# Tuning a minibinder against an Arabidopsis lectin domain

The target is the bulb-type lectin domain of At4g03230, a G-type lectin S-receptor-like serine/threonine-protein kinase from Arabidopsis thaliana. The binder is a helical protein of 82 residues. All structures and binding outcomes here come from computational prediction, not measurement.

Target sequence: FVAVQDSKTLFKGSTLINDSHGETLVSAGQRFELGFFTPNGSSDERRYLGIWFYNLHPLTVVWVANRESPVLDRSCIFTISKDGNLEVIDSKGRVYWDTGVKPSSVSAERMVKLMDNGNLVLISDGNEANVVWQS

Starting design: SRERLRELRRKARELRREFRRAAREALAAGGGEDAELRFLEAAARIVQSKFSVEEWEELLLGGFNVFREMRRVYEEELPALQ

The predicted pose of the binder on its target:
Amino acid sequence: FVAVQDSKTLFKGSTLINDSHGETLVSAGQRFELGFFTPNGSSDERRYLGIWFYNLHPLTVVWVANRESPVLDRSCIFTISKDGNLEVIDSKGRVYWDTGVKPSSVSAERMVKLMDNGNLVLISDGNEANVVWQS
Amino acid sequence: SRERLRELRRKARELRREFRRAAREALAAGGGEDAELRFLEAAARIVQSKFSVEEWEELLLGGFNVFREMRRVYEEELPALQ
């Protein structure tokens, strides 16, 4: 249990958000939230990974990961893959979205952080100055 | 739906001016982390007042990156108020 409701921002090698469990990631100052959502009024219950303002109603999304590849069930997870990319992937191994950055070296660790300004960053070697991807 | 997305994008282009005004007001009320929070809250209200939830989500799924727009506007206004 690594990514759910934990205000900690750095995770490696594990499932960060499991849609079947309703998990989300909240920024340290509780300003933004990352999770799966279904657009309002969607009849086919499409699931997208997005970032929205924390505790603001109606849900006000500011970024969408898999906008071109909607998921049609709740089987997807958000994870850091073995090659150090962020991914939205289902239980059958289909990748709906990834960051597409160069694979990490064997000795390098990558972690993800949702910043209080809404930026989602992929960080190398536990150093917030080493940003390899951002939303 | 292509025609509708183009219409939503025209409406969204006006957001930059409104965000800029919100950033200036947020910074004028005091600096620091509180100013960024005030701006983000004001920007959220502007989006909610200008678009229905469905319109906004359609715009985002069409590729509009409001986060980058808000960040760019805020950063541009910070030096202008120094």
């Amino acid at each position: 249990f690594v990514a759910v409701q934990d205000s900690k921002t750095l995770f490696k090698g594990s499932t960060l958000i499991n849609d079947s469990h309703g998990e989300t990631l909240v920024s340290a100052g509780q300003r933004f939230e990352l999770g799966f959502f279904t657009p309002n009024g969607s009849s086919d219950e499409r699931r997208y990974l997005g970032i929205w303002f924390y505790n603001l109603h109606p849900l006000t999304v500011v970024w969408v990961a898999n906008r071109e590849s909607p998921v049609l069930d709740r089987s997807c997870i958000f994870t850091i893959s073995k090659d150090g990319n962020l991914e939205v992937i289902d239980s059958k191994g289909r990748v709906y979205w990834d960051t597409g950055v160069k694979p990490s070296s064997v000795s390098a660790e990558r972690m993800v952080k949702l910043m209080d300004n809404g930026n989602l960053v992929l960080i190398s070697d536990g150093n917030e100055a080493n940003v390899v991807w951002q939303s | 739906s292509r025609e509708r997305l183009r219409e939503l994008r025209r409406k969204a282009r006006e957001l930059r001016r409104e965000f800029r005004r919100a950033a200036r007001e947020a910074l004028a009320a005091g600096g620091g982390e509180d100013a960024e929070l005030r701006f983000l809250e004001a920007a959220a209200r502007i989006v909610q007042s200008k678009f229905s939830v469905e319109e906004w989500e359609e715009l985002l799924l069409g590729g509009f990156n409001v986060f980058r727009e808000m960040r760019r506007v805020y950063e541009e206004e910070l030096p202008a108020l120094q």

The binder meets the target with helices 2, 3 and 4. On helix 2, L37, L40 and A44 rest against target R31, F32 and F53, while Q48 hydrogen bonds to target P58 and T60. Helix 3 stretches from the target's P39–N40 loop to its V61 and V64. On helix 4, V66 touches target V62, and F67 lies over target N117, G118 and N119.

Each round mutates the working design, the best one so far.

## Round 1: W56R+F67Y

Relative to the starting design, W56R+F67Y is predicted to make a far poorer binder. Binder W56 hydrogen bonds to the backbone of target V61, whereas arginine only grazes the neighboring loop. Binder Y67 adds hydrogen bonds to target N117 and N119, but these do not rescue the pair. Either mutation could be responsible, and both are dropped.

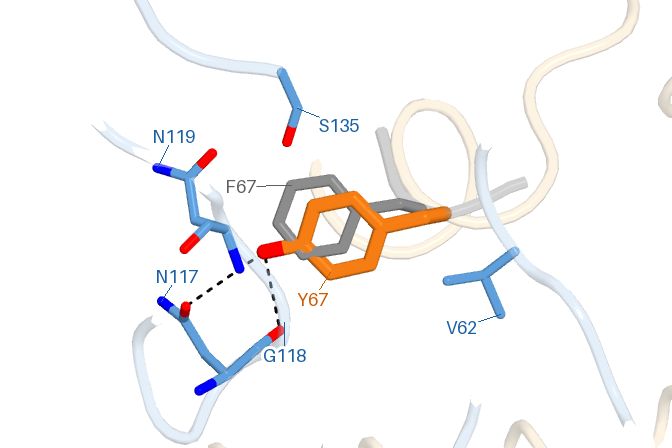
F67Y beside target V62, N117, G118 and N119, with the old side chain gray, the new one orange and target residues blue. Dashes in these pictures mark polar contacts in a single prediction; the text counts only contacts that most of the models share.

## Round 2: L60W+L61Q

In the L60W+L61Q variant, predicted recognition of the target is far poorer. Binder L60 normally touches target V61, and L61 nestles against target Y48, V64 and R67. The variant cannot be placed reliably, so its contacts are unknown. Added bulk and polarity may spoil a close hydrophobic fit, and the leucines stay.

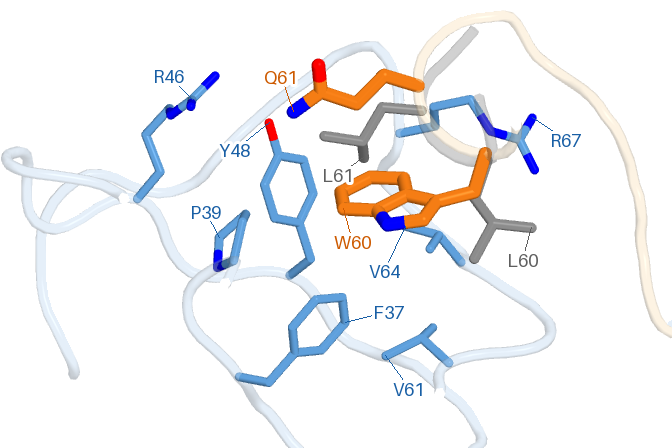
L60W+L61Q with target Y48, V61, V64 and R67.

## Round 3: V47S+F67L

For V47S+F67L, the prediction is essentially unchanged affinity. Binder position 47 only brushes target T60 either way. Binder L67 trades contact with target N117 for V62 and W63, and pairs its backbone with that of target V62. Hydrogen bonds lost at binder Q48 and E54 may offset this, and the pair is not kept.

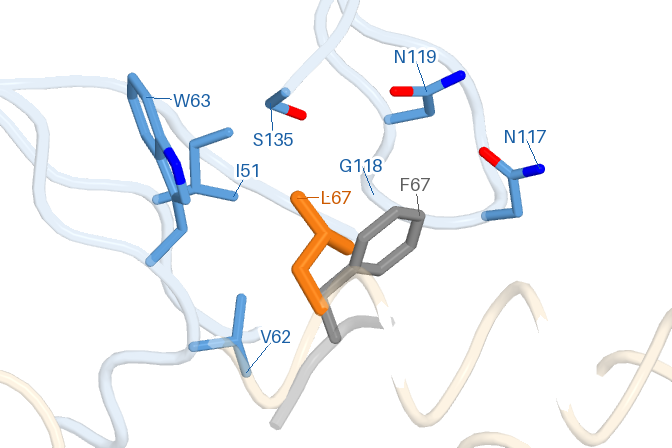
F67L among target V62, W63, G118 and N119.

## Round 4: V53H+W56I

Compared with the working design, V53H+W56I gives a binder predicted to be about equivalent. Binder H53 keeps valine's contacts with target N40 and P58 and adds a hydrogen bond to the former. Binder I56 loses the bond to target V61, suggesting that tryptophan is replaceable. Neither mutation carries forward.

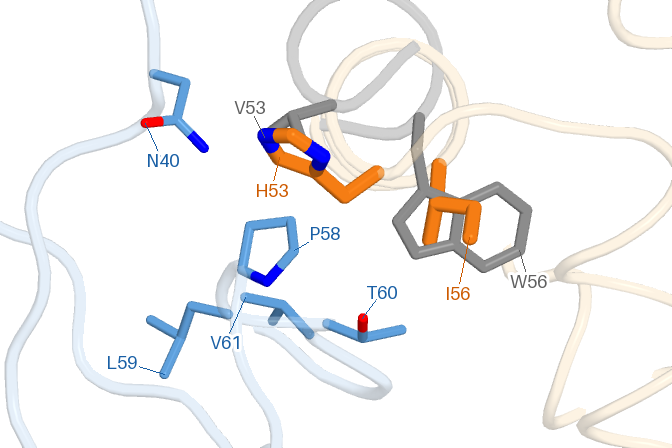
V53H+W56I near target N40, P58, T60 and V61.

## Round 5: A44F+R71S

With A44F+R71S, modelled recognition is poorer. Binder F44 reaches beyond target F53 to T60 and V62, but binder M70 loses its own contact with F53, perhaps through crowding. On helix 4, the short serine gives up R71's hydrogen bond to target N119. The working design stands.

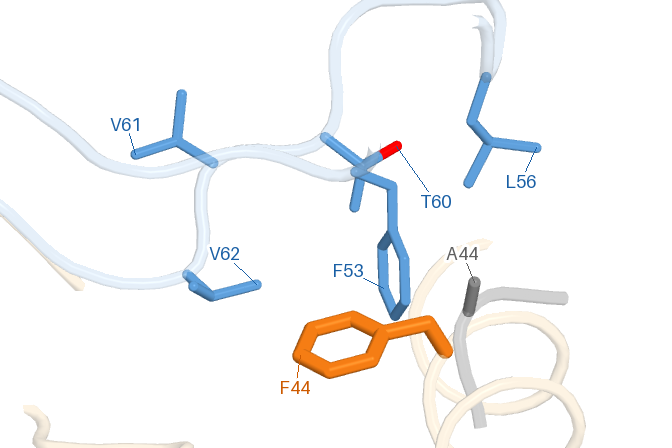
A44F beside target F53, T60 and V62.

## Round 6: V53Q+P79A

The predicted outcome of V53Q+P79A is a gain of affinity. Binder Q53 touches target N40 and P58 just as valine does, and position 79 has no lasting target contact before or after, so direct contacts do not explain the gain. Removing a proline may steady helix 4. Elsewhere, binder E41 gains a salt bridge with target R31. Both mutations enter the working design.

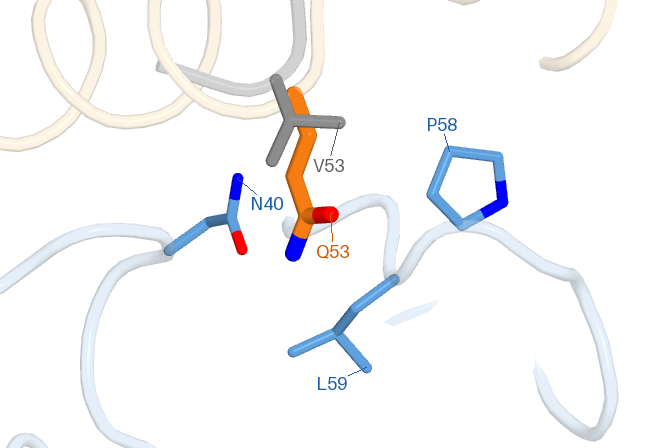
V53Q with target N40, P58 and L59.

## Round 7: E54H+G62Q

Against the new working design, E54H+G62Q is expected to bind about equally well. On helix 3, E54 only skims target N40, while histidine hydrogen bonds to its backbone. Binder position 62 hardly reaches target R67 in either form. These sites seem peripheral, and the pair is left behind.

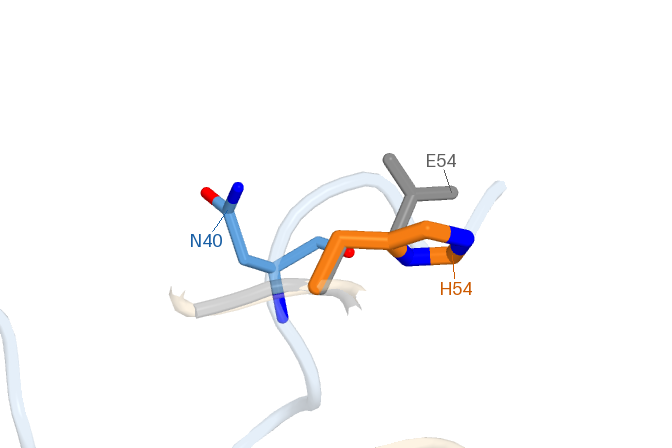
E54H next to target N40.

## Round 8: L37K+F67Q

In the L37K+F67Q variant, computed recognition is better. Binder K37 leans on target R31 as leucine does. Binder Q67 retains phenylalanine's contacts with target G118 and N119 and adds hydrogen bonds to target S135 and the G118 backbone. Binder residues 66 and 67 also pair their backbones with target V62. A flexible amide plausibly suits this polar patch better than a rigid ring, though its effect is not isolated. Both mutations are kept.

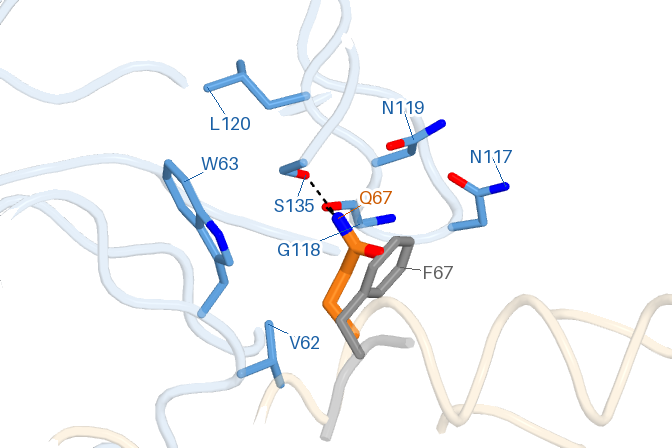
F67Q among target V62, G118, N119 and S135.

## Round 9: R68E+R71M

For R68E+R71M, predicted affinity stays about level. Binder position 68 loses a faint contact with target S135. Methionine at 71 gives up arginine's hydrogen bonds to target N119 and S135 and settles against target N117, so packing may substitute for polar contacts here. The arginines remain.

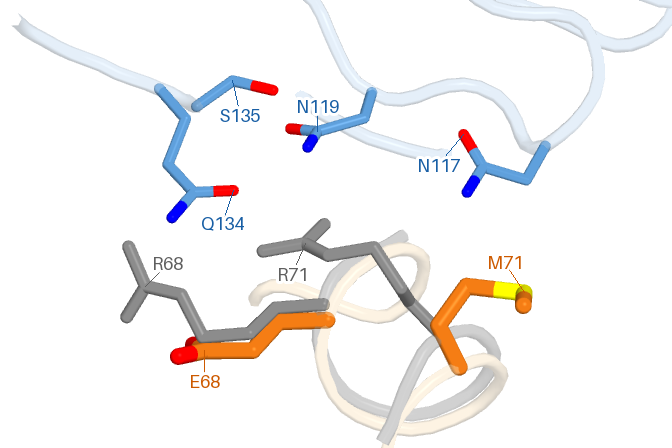
R68E+R71M near target N117, N119, Q134 and S135.

## Round 10: Q53Y+V66W

Relative to the working design, Q53Y+V66W makes a poorer binder in the prediction. Binder Y53 adds a hydrogen bond to the backbone of target L59, and W66 keeps valine's contacts with target V62. However, binder Q48 and E57 lose their bonds to the backbones of target H57 and N40. The larger rings may shift the binder, and both are discarded.

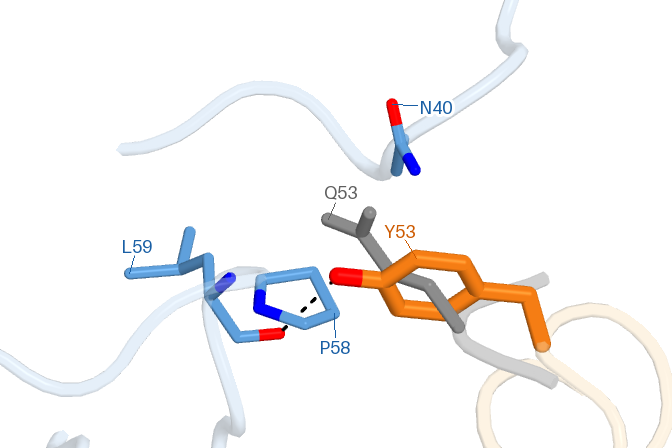
Q53Y beside target N40, P58 and L59.

## Round 11: E57N+Q67Y

With E57N+Q67Y, predicted recognition is far poorer. The shorter binder N57 still touches target P39 but loses the bond to the target's N40 backbone. Binder Y67 bonds to target N119 instead of G118 and S135, and residues 66 and 67 no longer pair with target V62. Tyrosine at 67 also accompanies the large loss in round 1, making it the likelier culprit. Neither mutation is kept.

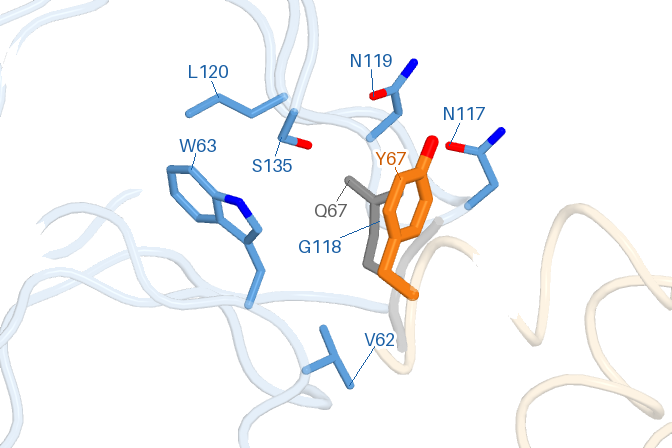
Q67Y with target V62, N117, G118, N119 and S135.

## Round 12: Q48L+R68N

The computed outcome of Q48L+R68N is little change in affinity. Leucine replaces binder Q48's hydrogen bonds to target H57, P58 and T60 with nonpolar contact at target L56 and P58. Binder N68 loses arginine's light touch on target S135. Backbone pairing with target V62 also disappears, so that pairing alone cannot decide the outcome. The working design is unchanged.

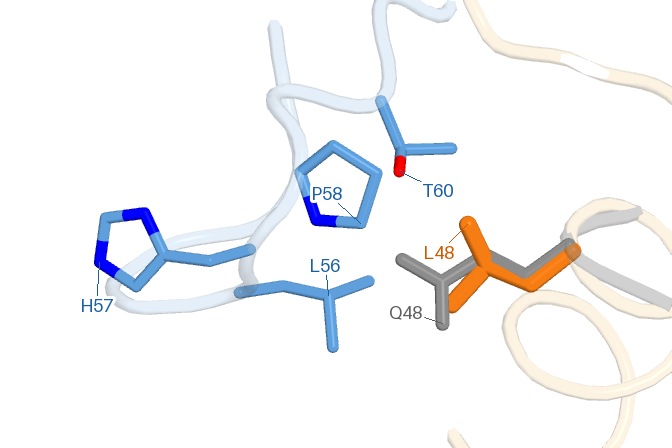
Q48L against target L56, H57, P58 and T60.

## Round 13: E33Y+Q48Y

Next to the working design, E33Y+Q48Y is modelled as a slightly poorer binder. On helix 2, Y33 hydrogen bonds to target R31 and D116, where glutamate makes almost no contact. Binder Y48 keeps the bond to target H57 but loses those to P58 and T60. Its ring may fit this loop less well, and the pair is dropped.

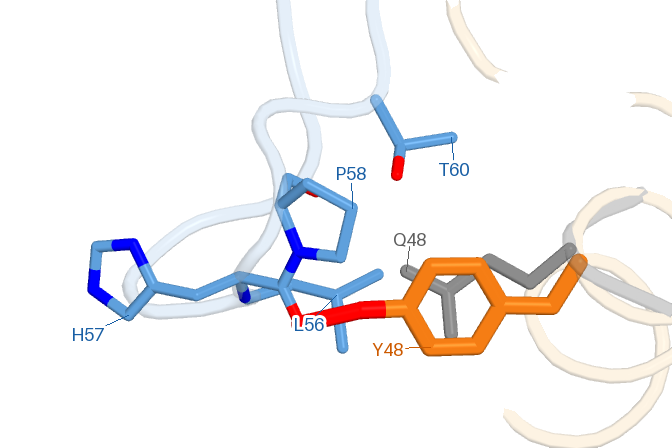
Q48Y alongside target L56, H57, P58 and T60.

## Round 14: A12G+W56L

In the A12G+W56L variant, predicted recognition is slightly better. Binder L56 exchanges tryptophan's hydrogen bond for packing against target T60 and V61, while binder L60 gains contact with target V61 and V64. The smaller side chain may let helix 3 sit closer. Binder position 12, on helix 1, makes no stable target contact, though an indirect effect is possible. Both mutations carry forward.

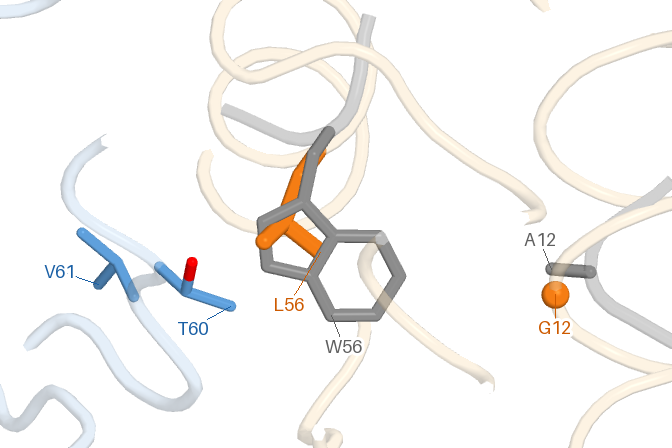
A12G+W56L, with target T60 and V61.

## Round 15: E57F+G62E

For E57F+G62E, the prediction is roughly the same affinity. Binder F57 loses the hydrogen bond to the target's N40 backbone but extends its packing to target Y48 and V64, apparently an even trade. Binder E62, like glycine, scarcely meets target R67. The pair is not adopted.

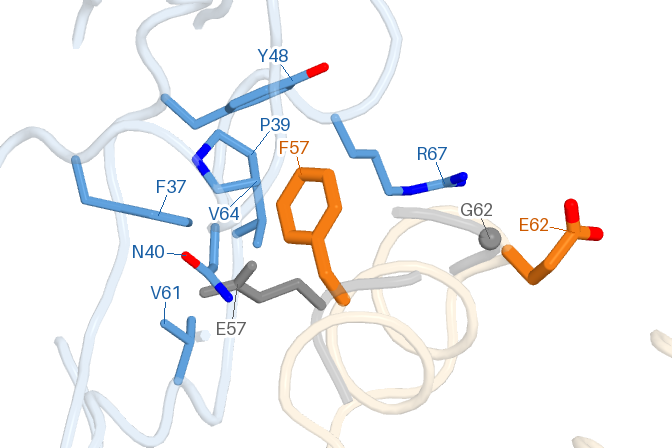
E57F+G62E among target F37, P39, Y48, V64 and R67.

## The final design: A12G+L37K+V53Q+W56L+F67Q+P79A

The best design comes from round 14 and includes the mutations of rounds 6 and 8. It is predicted to bind far better than the start, with a confidently modelled interface.

Final sequence: SRERLRELRRKGRELRREFRRAAREALAAGGGEDAEKRFLEAAARIVQSKFSQEELEELLLGGFNVQREMRRVYEEELAALQ

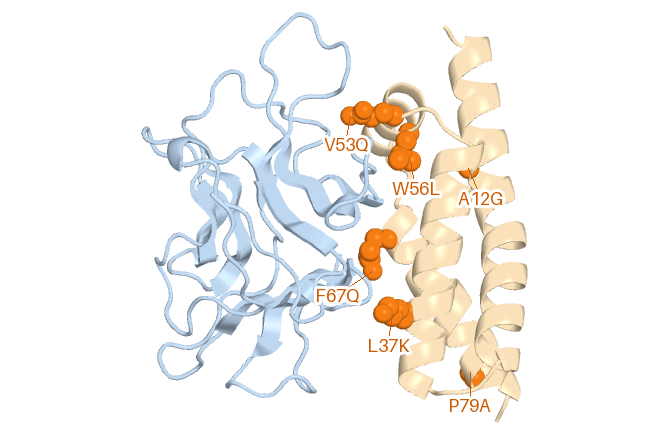
The final complex, with the target pale blue, the binder pale orange and side chains that differ from the start as orange spheres.

## What this target wants from a binder

The predictions favor a hydrophobic center of moderately sized side chains. Binder L56, L60, L61 and V66 cover the target from T60 to V64, while binder L40, A44 and M70 cover target F32 and F53.

Around that center, they favor flexible polar residues: binder Q67 by target G118, N119 and S135, and binder Q53 by target N40 and P58. Binder Q48, E57 and R71 supply further hydrogen bonds, although variants with leucine, phenylalanine and methionine at those respective positions fare about as well.

Because mutations come in pairs, individual blame is uncertain. Still, the predictions argue most strongly against tyrosine at binder position 67 and against L60W+L61Q. They also suggest caution with arginine at 56, asparagine at 57, serine at 71 and large aromatic rings at 44, 48, 53 or 66. An added hydrogen bond does not by itself bring higher predicted affinity, so judge it together with the contacts lost around it.